# A nanobody against a cyanobacterial RelE/ParE family toxin

The starting design is a nanobody with no well-defined position on its target, a RelE/ParE family toxin of a type II toxin-antitoxin system from Cyanophyceae. All structures and binding changes here are predicted, not measured.

Target sequence: MPRHIEFTDKAFEGLESLTAVVRERVFKKVRWINENFDDIRHQSLSSNLSGLFKLRIGDYRVIYSFDDDFITIHQVGHRRDIYSD

Starting nanobody: EVQLVESGGGLVQPGGSLRLSCAASGFTSSAMINGWFRQAPGQEREFVAAIIYHGGMIDYSDSAEGRFTISRDNAKNTVYLQMNSLKPEDTGVYFCARVYPSSSHIYSMVWGQGTQVTVSS

Computed backbone of the complex, before any changes:
């Protein structure tokens, strides 16, 4: 069953800061992950054991987690900004 | 229960026009994003147009720009997609989507069920 998609405040701020073209690609890819959830290999965020995963869209990244009911988008942005903590 | 319902799809000849509607119900908060997406058979769902509440920003895909216009009527809680100069490539199921604050610090995304648009002679 498809999961519900949620965004944190940080992820939403990231979405708002993107160009129209990049935002379009983010929405398409997030929907695609949900529709194909069981068939894709989710890429863990490097050296992180918190259950976070990354999605690459050119030079941009989407950081997400999931449980049985939700896919939660935690951060969206350019790769140089995403790894700043 | 929150719900989005699309309507206004149909069969139209190339060069024709259609106006899609997305009626929203059950929401207690304003939308932060209202958008339209489409999916042709065997293809991934693709972005068409969006209204982003902050700053009054409107985004269109390359294929929609110049031909489609997204708008909203807050009194009717309805978002529209006016589609002009339709091409066979525009054929597909059109879905509306809404991103809205659902709790403190969380935004949720919901989709409608879709409305079929077919452009053929």
């Amino acid at each position: 069953m498809p999961r519900h998609i949620e965004f944190t405040d940080k992820a939403f701020e990231g979405l708002e800061s993107l160009t129209a073209v990049v935002r379009e690609r983010v929405f398409k890819k997030v929907r695609w992950i949900n529709e194909n959830f069981d068939d894709i290999r989710h890429q863990s965020l490097s050296s992180n054991l918190s259950g976070l995963f990354k999605l690459r869209i050119g030079d941009y990244r989407v950081i997400y987690s999931f449980d049985d009911d939700f896919i939660t988008i935690h951060q969206v942005g350019h790769r140089r900004d995403i790894y700043s903590d | 229960e929150v719900q989005l319902v699309e309507s206004g799809g149909g069969l139209v000849q190339p060069g024709g026009s259609l106006r899609l509607s997305c009626a929203a119900s059950g929401f207690t908060s304003s939308a932060m994003i209202n958008g339209w997406f489409r999916q042709a058979p065997g293809q991934e769902r693709e972005f068409v147009a969006a209204i982003i509440y902050h700053g009054g920003m409107i985004d269109y895909s390359d294929s929609a720009e110049g031909r489609f216009t997204i708008s909203r009527d807050n009194a009717k809680n309805t978002v529209y997609l006016q589609m002009n100069s339709l091409k066979p490539e525009d054929t597909g199921v059109y879905f509306c989507a809404r991103v809205y604050p659902s709790s403190s610090h969380i935004y949720s995304m919901v989709w409608g069920q879709g409305t079929q648009v077919t452009v053929s002679s």

Residues are numbered sequentially along each chain, not by an antibody scheme.

## The CDR2 and CDR3 loops

The first variant is His54Arg in CDR2, where the histidine has no assignable contacts. Predicted affinity is essentially unchanged, and the start remains the baseline. Arg54 lies against target Phe12 and forms a salt bridge with Glu16, a sensible charge pairing that apparently adds little.

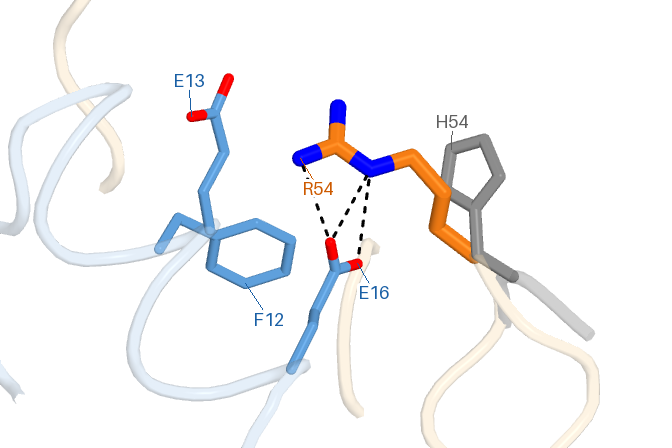
His54Arg, with the old side chain gray, the new one orange, and target Phe12, Glu13 and Glu16 blue. The close-ups each come from a single predicted structure, whose polar contacts are dashed; the text counts only contacts that most of the models share.

Ile106Leu+Ser108Ala changes two CDR3 residues whose partners are likewise undefined. Computed binding goes down, and the pair is dropped. The nanobody still cannot be placed reliably, so contacts offer no explanation.

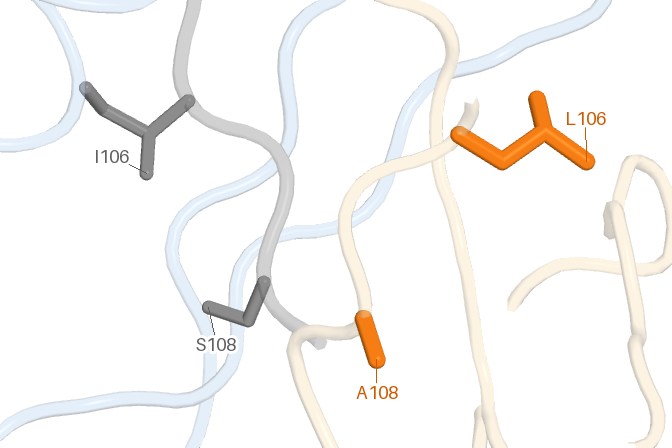
Ile106Leu+Ser108Ala, with the old binder laid onto the new pose and no target residue near enough to draw.

Met57Arg+Met109Leu replaces a methionine in CDR2 and another in CDR3, neither with a defined partner. Predicted affinity increases, making this the baseline. Arg57 hydrogen-bonds to the backbone of target Glu16 and Leu18, though near the like charge of Arg23. Leu109 makes a backbone hydrogen bond with target Ile5 and rests against Ile5 and Phe27. Leucine plausibly suits this hydrophobic patch between strand and helix, but neither mutation can take sole credit.

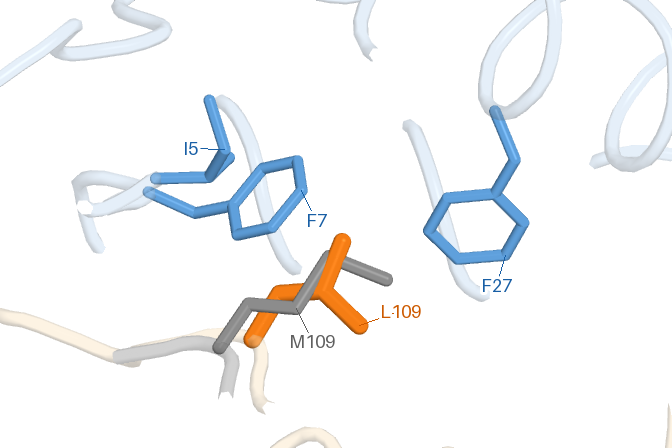
Met109Leu beside target Ile5, Phe7 and Phe27.

## The target's helices and strand edge

In Ile33Arg+Ile52Arg, the original CDR1 Ile33 touches target Phe12 and Leu15, while CDR2 Ile52 lies along target Glu16 and Arg23. The pair is expected to reduce affinity greatly. The nanobody loses its defined placement, probably because at least one site cannot take a long, charged side chain in place of compact nonpolar packing.

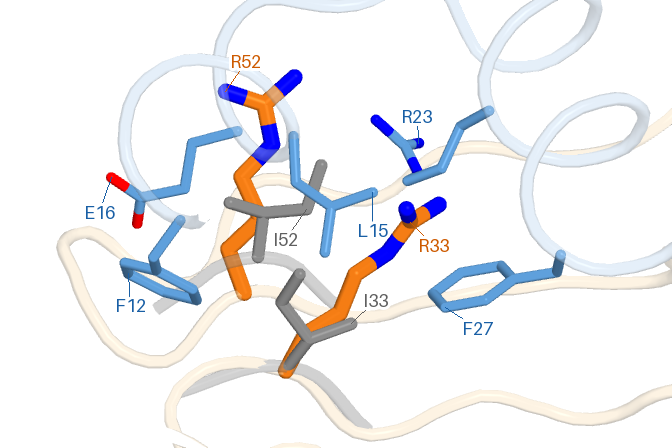
Ile33Arg+Ile52Arg laid onto the earlier pose, with target Phe12, Leu15, Glu16, Arg23 and Phe27.

Ser108Leu enlarges a CDR3 residue that only grazes target Ile5 and Glu6. Computed binding goes down sharply, and no reliable complex emerges. There may be too little room for leucine so close to the target strand.

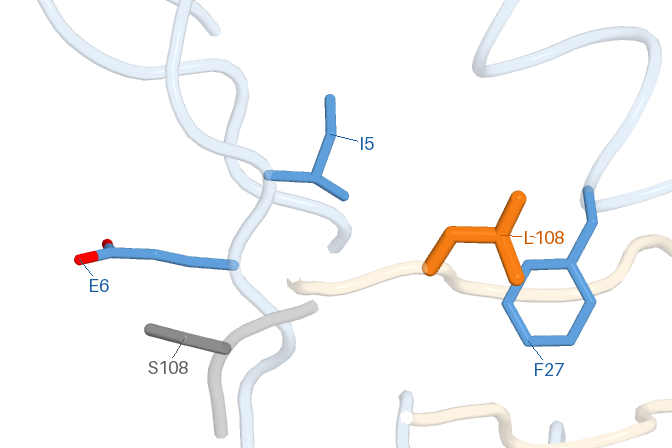
Ser108Leu laid onto the earlier pose, near target Ile5, Glu6 and Phe27.

Next door, Leu109Val shortens the side chain resting on target Ile5 and Phe27. Predicted affinity decreases steeply. The placement becomes uncertain, perhaps because valine cannot reach the helix while its backbone pairs with the strand.

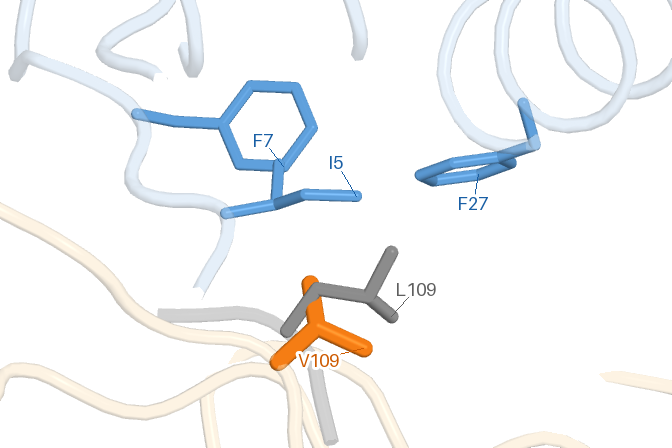
Leu109Val with target Ile5, Phe7 and Phe27.

Tyr107Asn+Leu109Phe alters that same leucine along with Tyr107, which pairs its backbone with target Phe7 and leans on Asp9 and Phe12. A large decrease in predicted affinity follows, again without a dependable pose. Asparagine gives up aromatic packing and phenylalanine may crowd the leucine's site; either could be responsible.

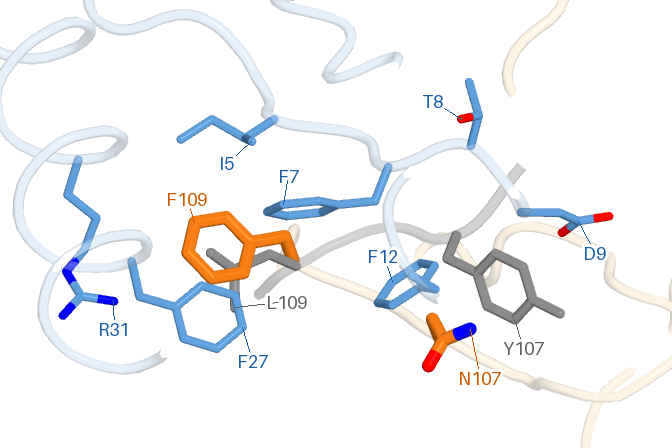
Tyr107Asn+Leu109Phe amid target residues including Ile5, Phe7, Asp9, Phe12 and Phe27.

## Around target Glu16 and Glu6

With the baseline still Met57Arg+Met109Leu, Ala31Arg lengthens a CDR1 residue that has no consistent target contact. Computed binding goes up markedly, and the mutation is kept. Arg31 itself only brushes target Phe12. Elsewhere, binder Ile33 gains contact with target Glu16, and binder Val99 with target Phe7. Binder Met32 and His54 stop packing against target Phe12 and Glu16, respectively, and framework Glu46 no longer sits near the like charge of target Glu24. The benefit may therefore come from a resettling of the interface.

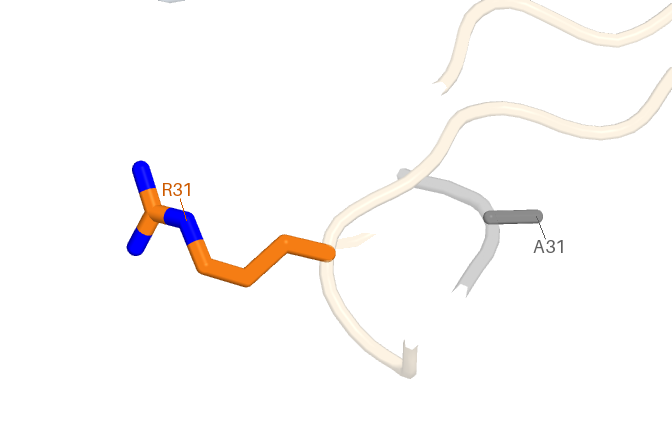
Ala31Arg, with the old binder laid onto the new pose and no target residue within drawing distance.

Ile106His replaces the CDR3 side chain lying against target Glu6. This is expected to reduce affinity, so isoleucine stays. The histidine touches both Glu6 and Thr8, but its binder neighbor His105 loses its packing and hydrogen bonds with target Asp9, which likely outweighs the added contact.

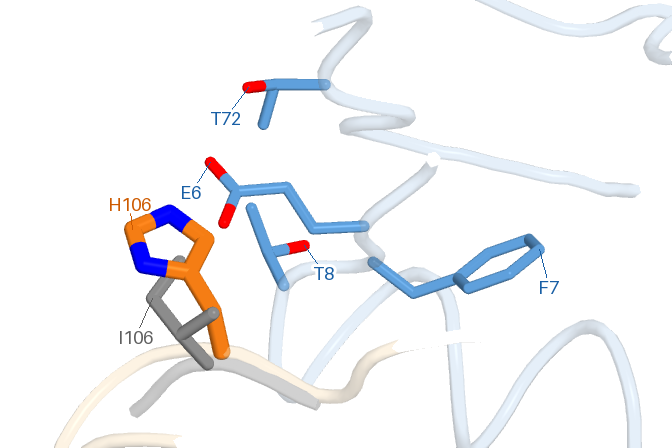
Ile106His beside target Glu6, Phe7, Thr8 and Thr72.

Arg57Gln exchanges the CDR2 arginine that bonds to the backbone of target Glu16 and Leu18 near Arg23. Predicted affinity increases, and glutamine joins the baseline. It makes only glancing contact with Arg23; binder Ile33 also leaves target Glu16, and framework Phe47 loses its packing with target Ala20 and its backbone hydrogen bond to Glu24. Relief of repulsion between the arginines may be worth more than all of these.

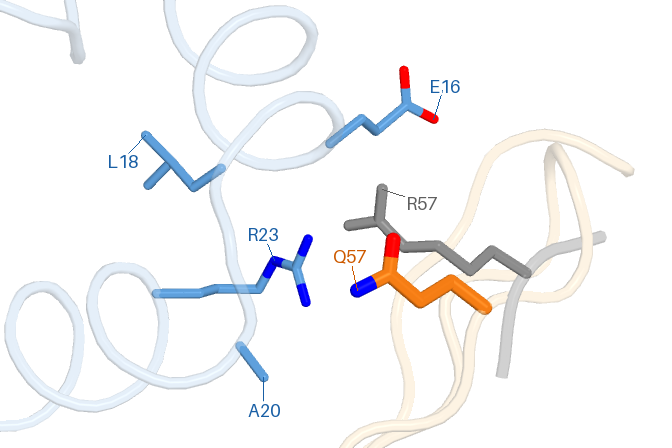
Arg57Gln with target Glu16, Leu18, Ala20 and Arg23.

Tyr53Gly removes a CDR2 ring that has no steady partner on the target. Computed binding holds about level, and the baseline stands. Gly53 skims target Glu16, while binder Arg31 settles against target Phe12. The ring seems to contribute little to this interface.

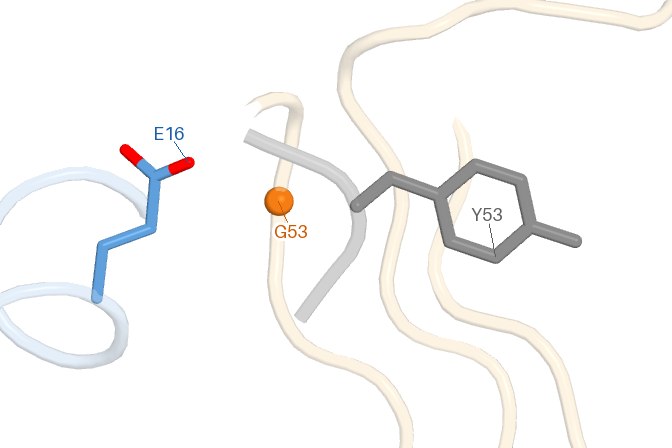
Tyr53Gly near target Glu16.

His54Ile changes the adjacent residue, which lightly touches target Glu16. Predicted affinity decreases. Ile54 and Tyr53 both pack against Glu16 and make backbone hydrogen bonds to it, and binder Ile33 touches it too, but binder Arg31 loses the salt bridge it makes with Glu16 in the current baseline. Surrounding a carboxylate while removing its countercharge is probably a poor trade.

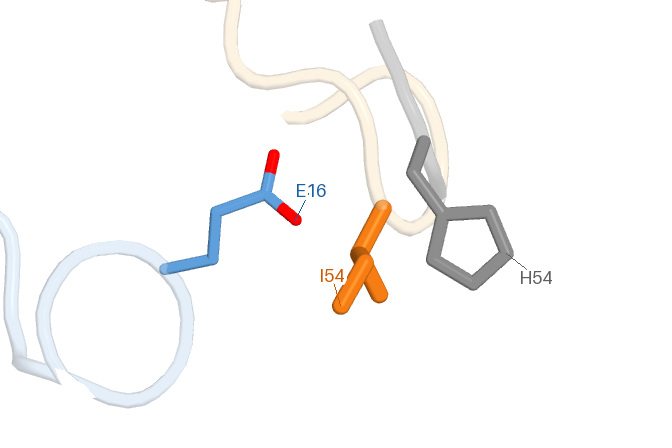
His54Ile beside target Glu16.

## CDR3 along target Glu6 to Asp9

Ile106Tyr puts an aromatic ring where isoleucine meets target Glu6. Computed binding goes down substantially. Tyrosine reaches target Glu6, Thr8 and Thr72, yet binder His105 loses its hydrogen bonds to target Asp9. As with histidine, a ring here seems to pull the neighboring residue out of position.

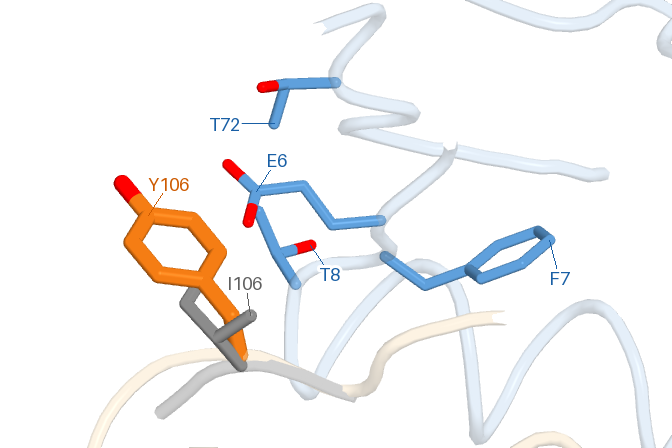
Ile106Tyr with target Glu6, Phe7, Thr8 and Thr72.

Ile106Thr keeps a beta-branched side chain against target Glu6 but makes it smaller and more polar. It is expected to reduce affinity severely. Threonine still packs against Glu6, so the contacts do not explain the result; lost nonpolar surface is one possibility.

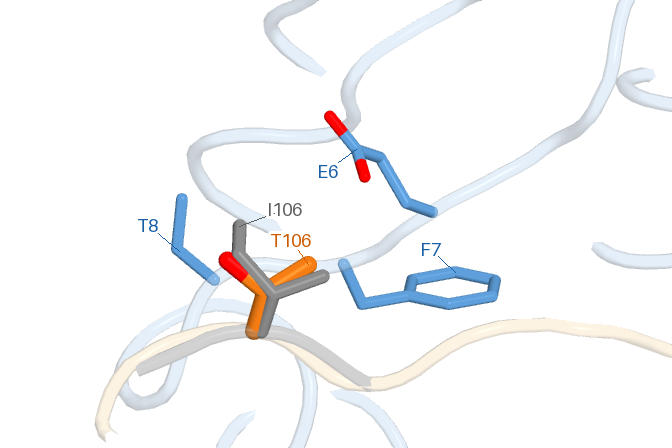
Ile106Thr beside target Glu6, Phe7 and Thr8.

Arg31Asn+His105Lys replaces the binder's salt-bridge partner for target Glu16 and the histidine that packs and hydrogen-bonds with target Asp9. Predicted affinity decreases greatly. Asn31 just reaches target Phe12, and Lys105 retains only the backbone hydrogen bond, forming no salt bridge despite its charge. Weaker engagement of either acidic residue could account for the loss.

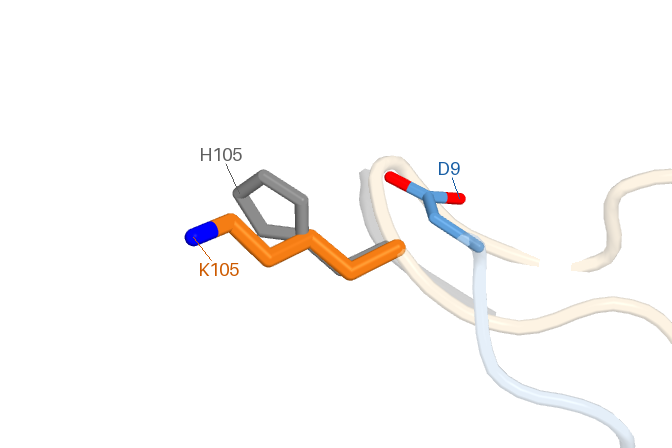
His105Lys next to target Asp9.

Ile106Ser trims the side chain on target Glu6 to a small polar one. Computed binding goes far down. Serine makes only faint contact with target Glu6, Phe7 and Asp9. Binder Ile33, Phe37 and Tyr53 gain packing with target Glu16, Phe27 and Phe12, respectively, but binder Arg31 loses its salt bridge and His105 its hydrogen bonds to target Asp9. Isoleucine's combination of beta-branching and nonpolar bulk may be what steadies this stretch.

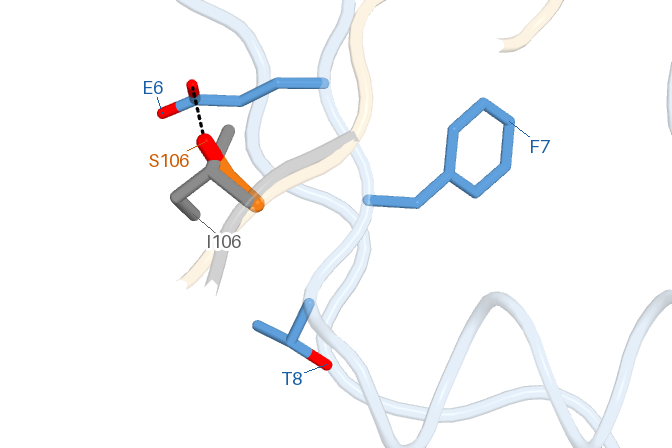
Ile106Ser with target Glu6, Phe7 and Thr8.

## The interface as a whole

The best design of the series is Ala31Arg+Met57Gln+Met109Leu, with a confidently modelled interface and far higher predicted affinity than the start.

Final nanobody: EVQLVESGGGLVQPGGSLRLSCAASGFTSSRMINGWFRQAPGQEREFVAAIIYHGGQIDYSDSAEGRFTISRDNAKNTVYLQMNSLKPEDTGVYFCARVYPSSSHIYSLVWGQGTQVTVSS

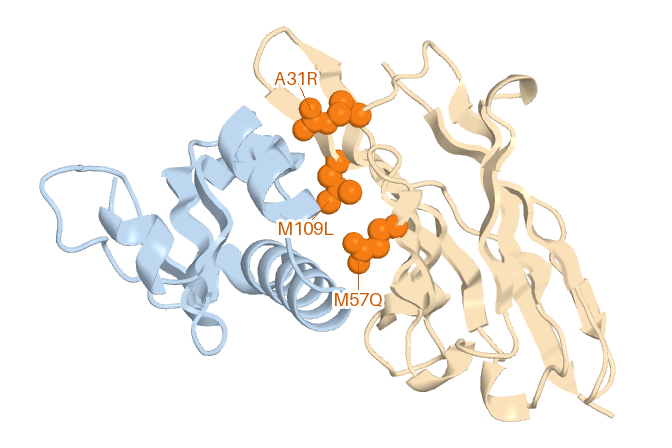
The final complex, with the target pale blue, the binder pale orange and side chains that differ from the start as orange spheres.

The predictions favor a CDR3 that runs along the target strand, with binder His105, Tyr107 and Leu109 pairing their backbones with target Asp9, Phe7 and Ile5, respectively. They prefer isoleucine at 106, a small residue at 108 and leucine at 109. Histidine at 105 and tyrosine at 107 look worth keeping, though each is changed only as part of a pair. Alongside, nonpolar binder Ile33 and Val99 together cover target Phe7, Phe12, Leu15 and Phe27.

On the helices, the favored design matches charges: binder Arg31 with target Glu16, and binder Asp59 with target Arg23, with neutral Gln57 nearby. Binder Ile52 lies across both target residues, while framework Phe47 and Arg45 rest on target Glu24 and the target's own Arg31.

The predictions disfavor a positive charge at 57 when glutamine is the alternative, arginines at 33 and 52 together, and rings or small polar side chains at 106. They also disfavor extra packing gained at the cost of the hydrogen bonds to target Asp9 or the salt bridge to target Glu16.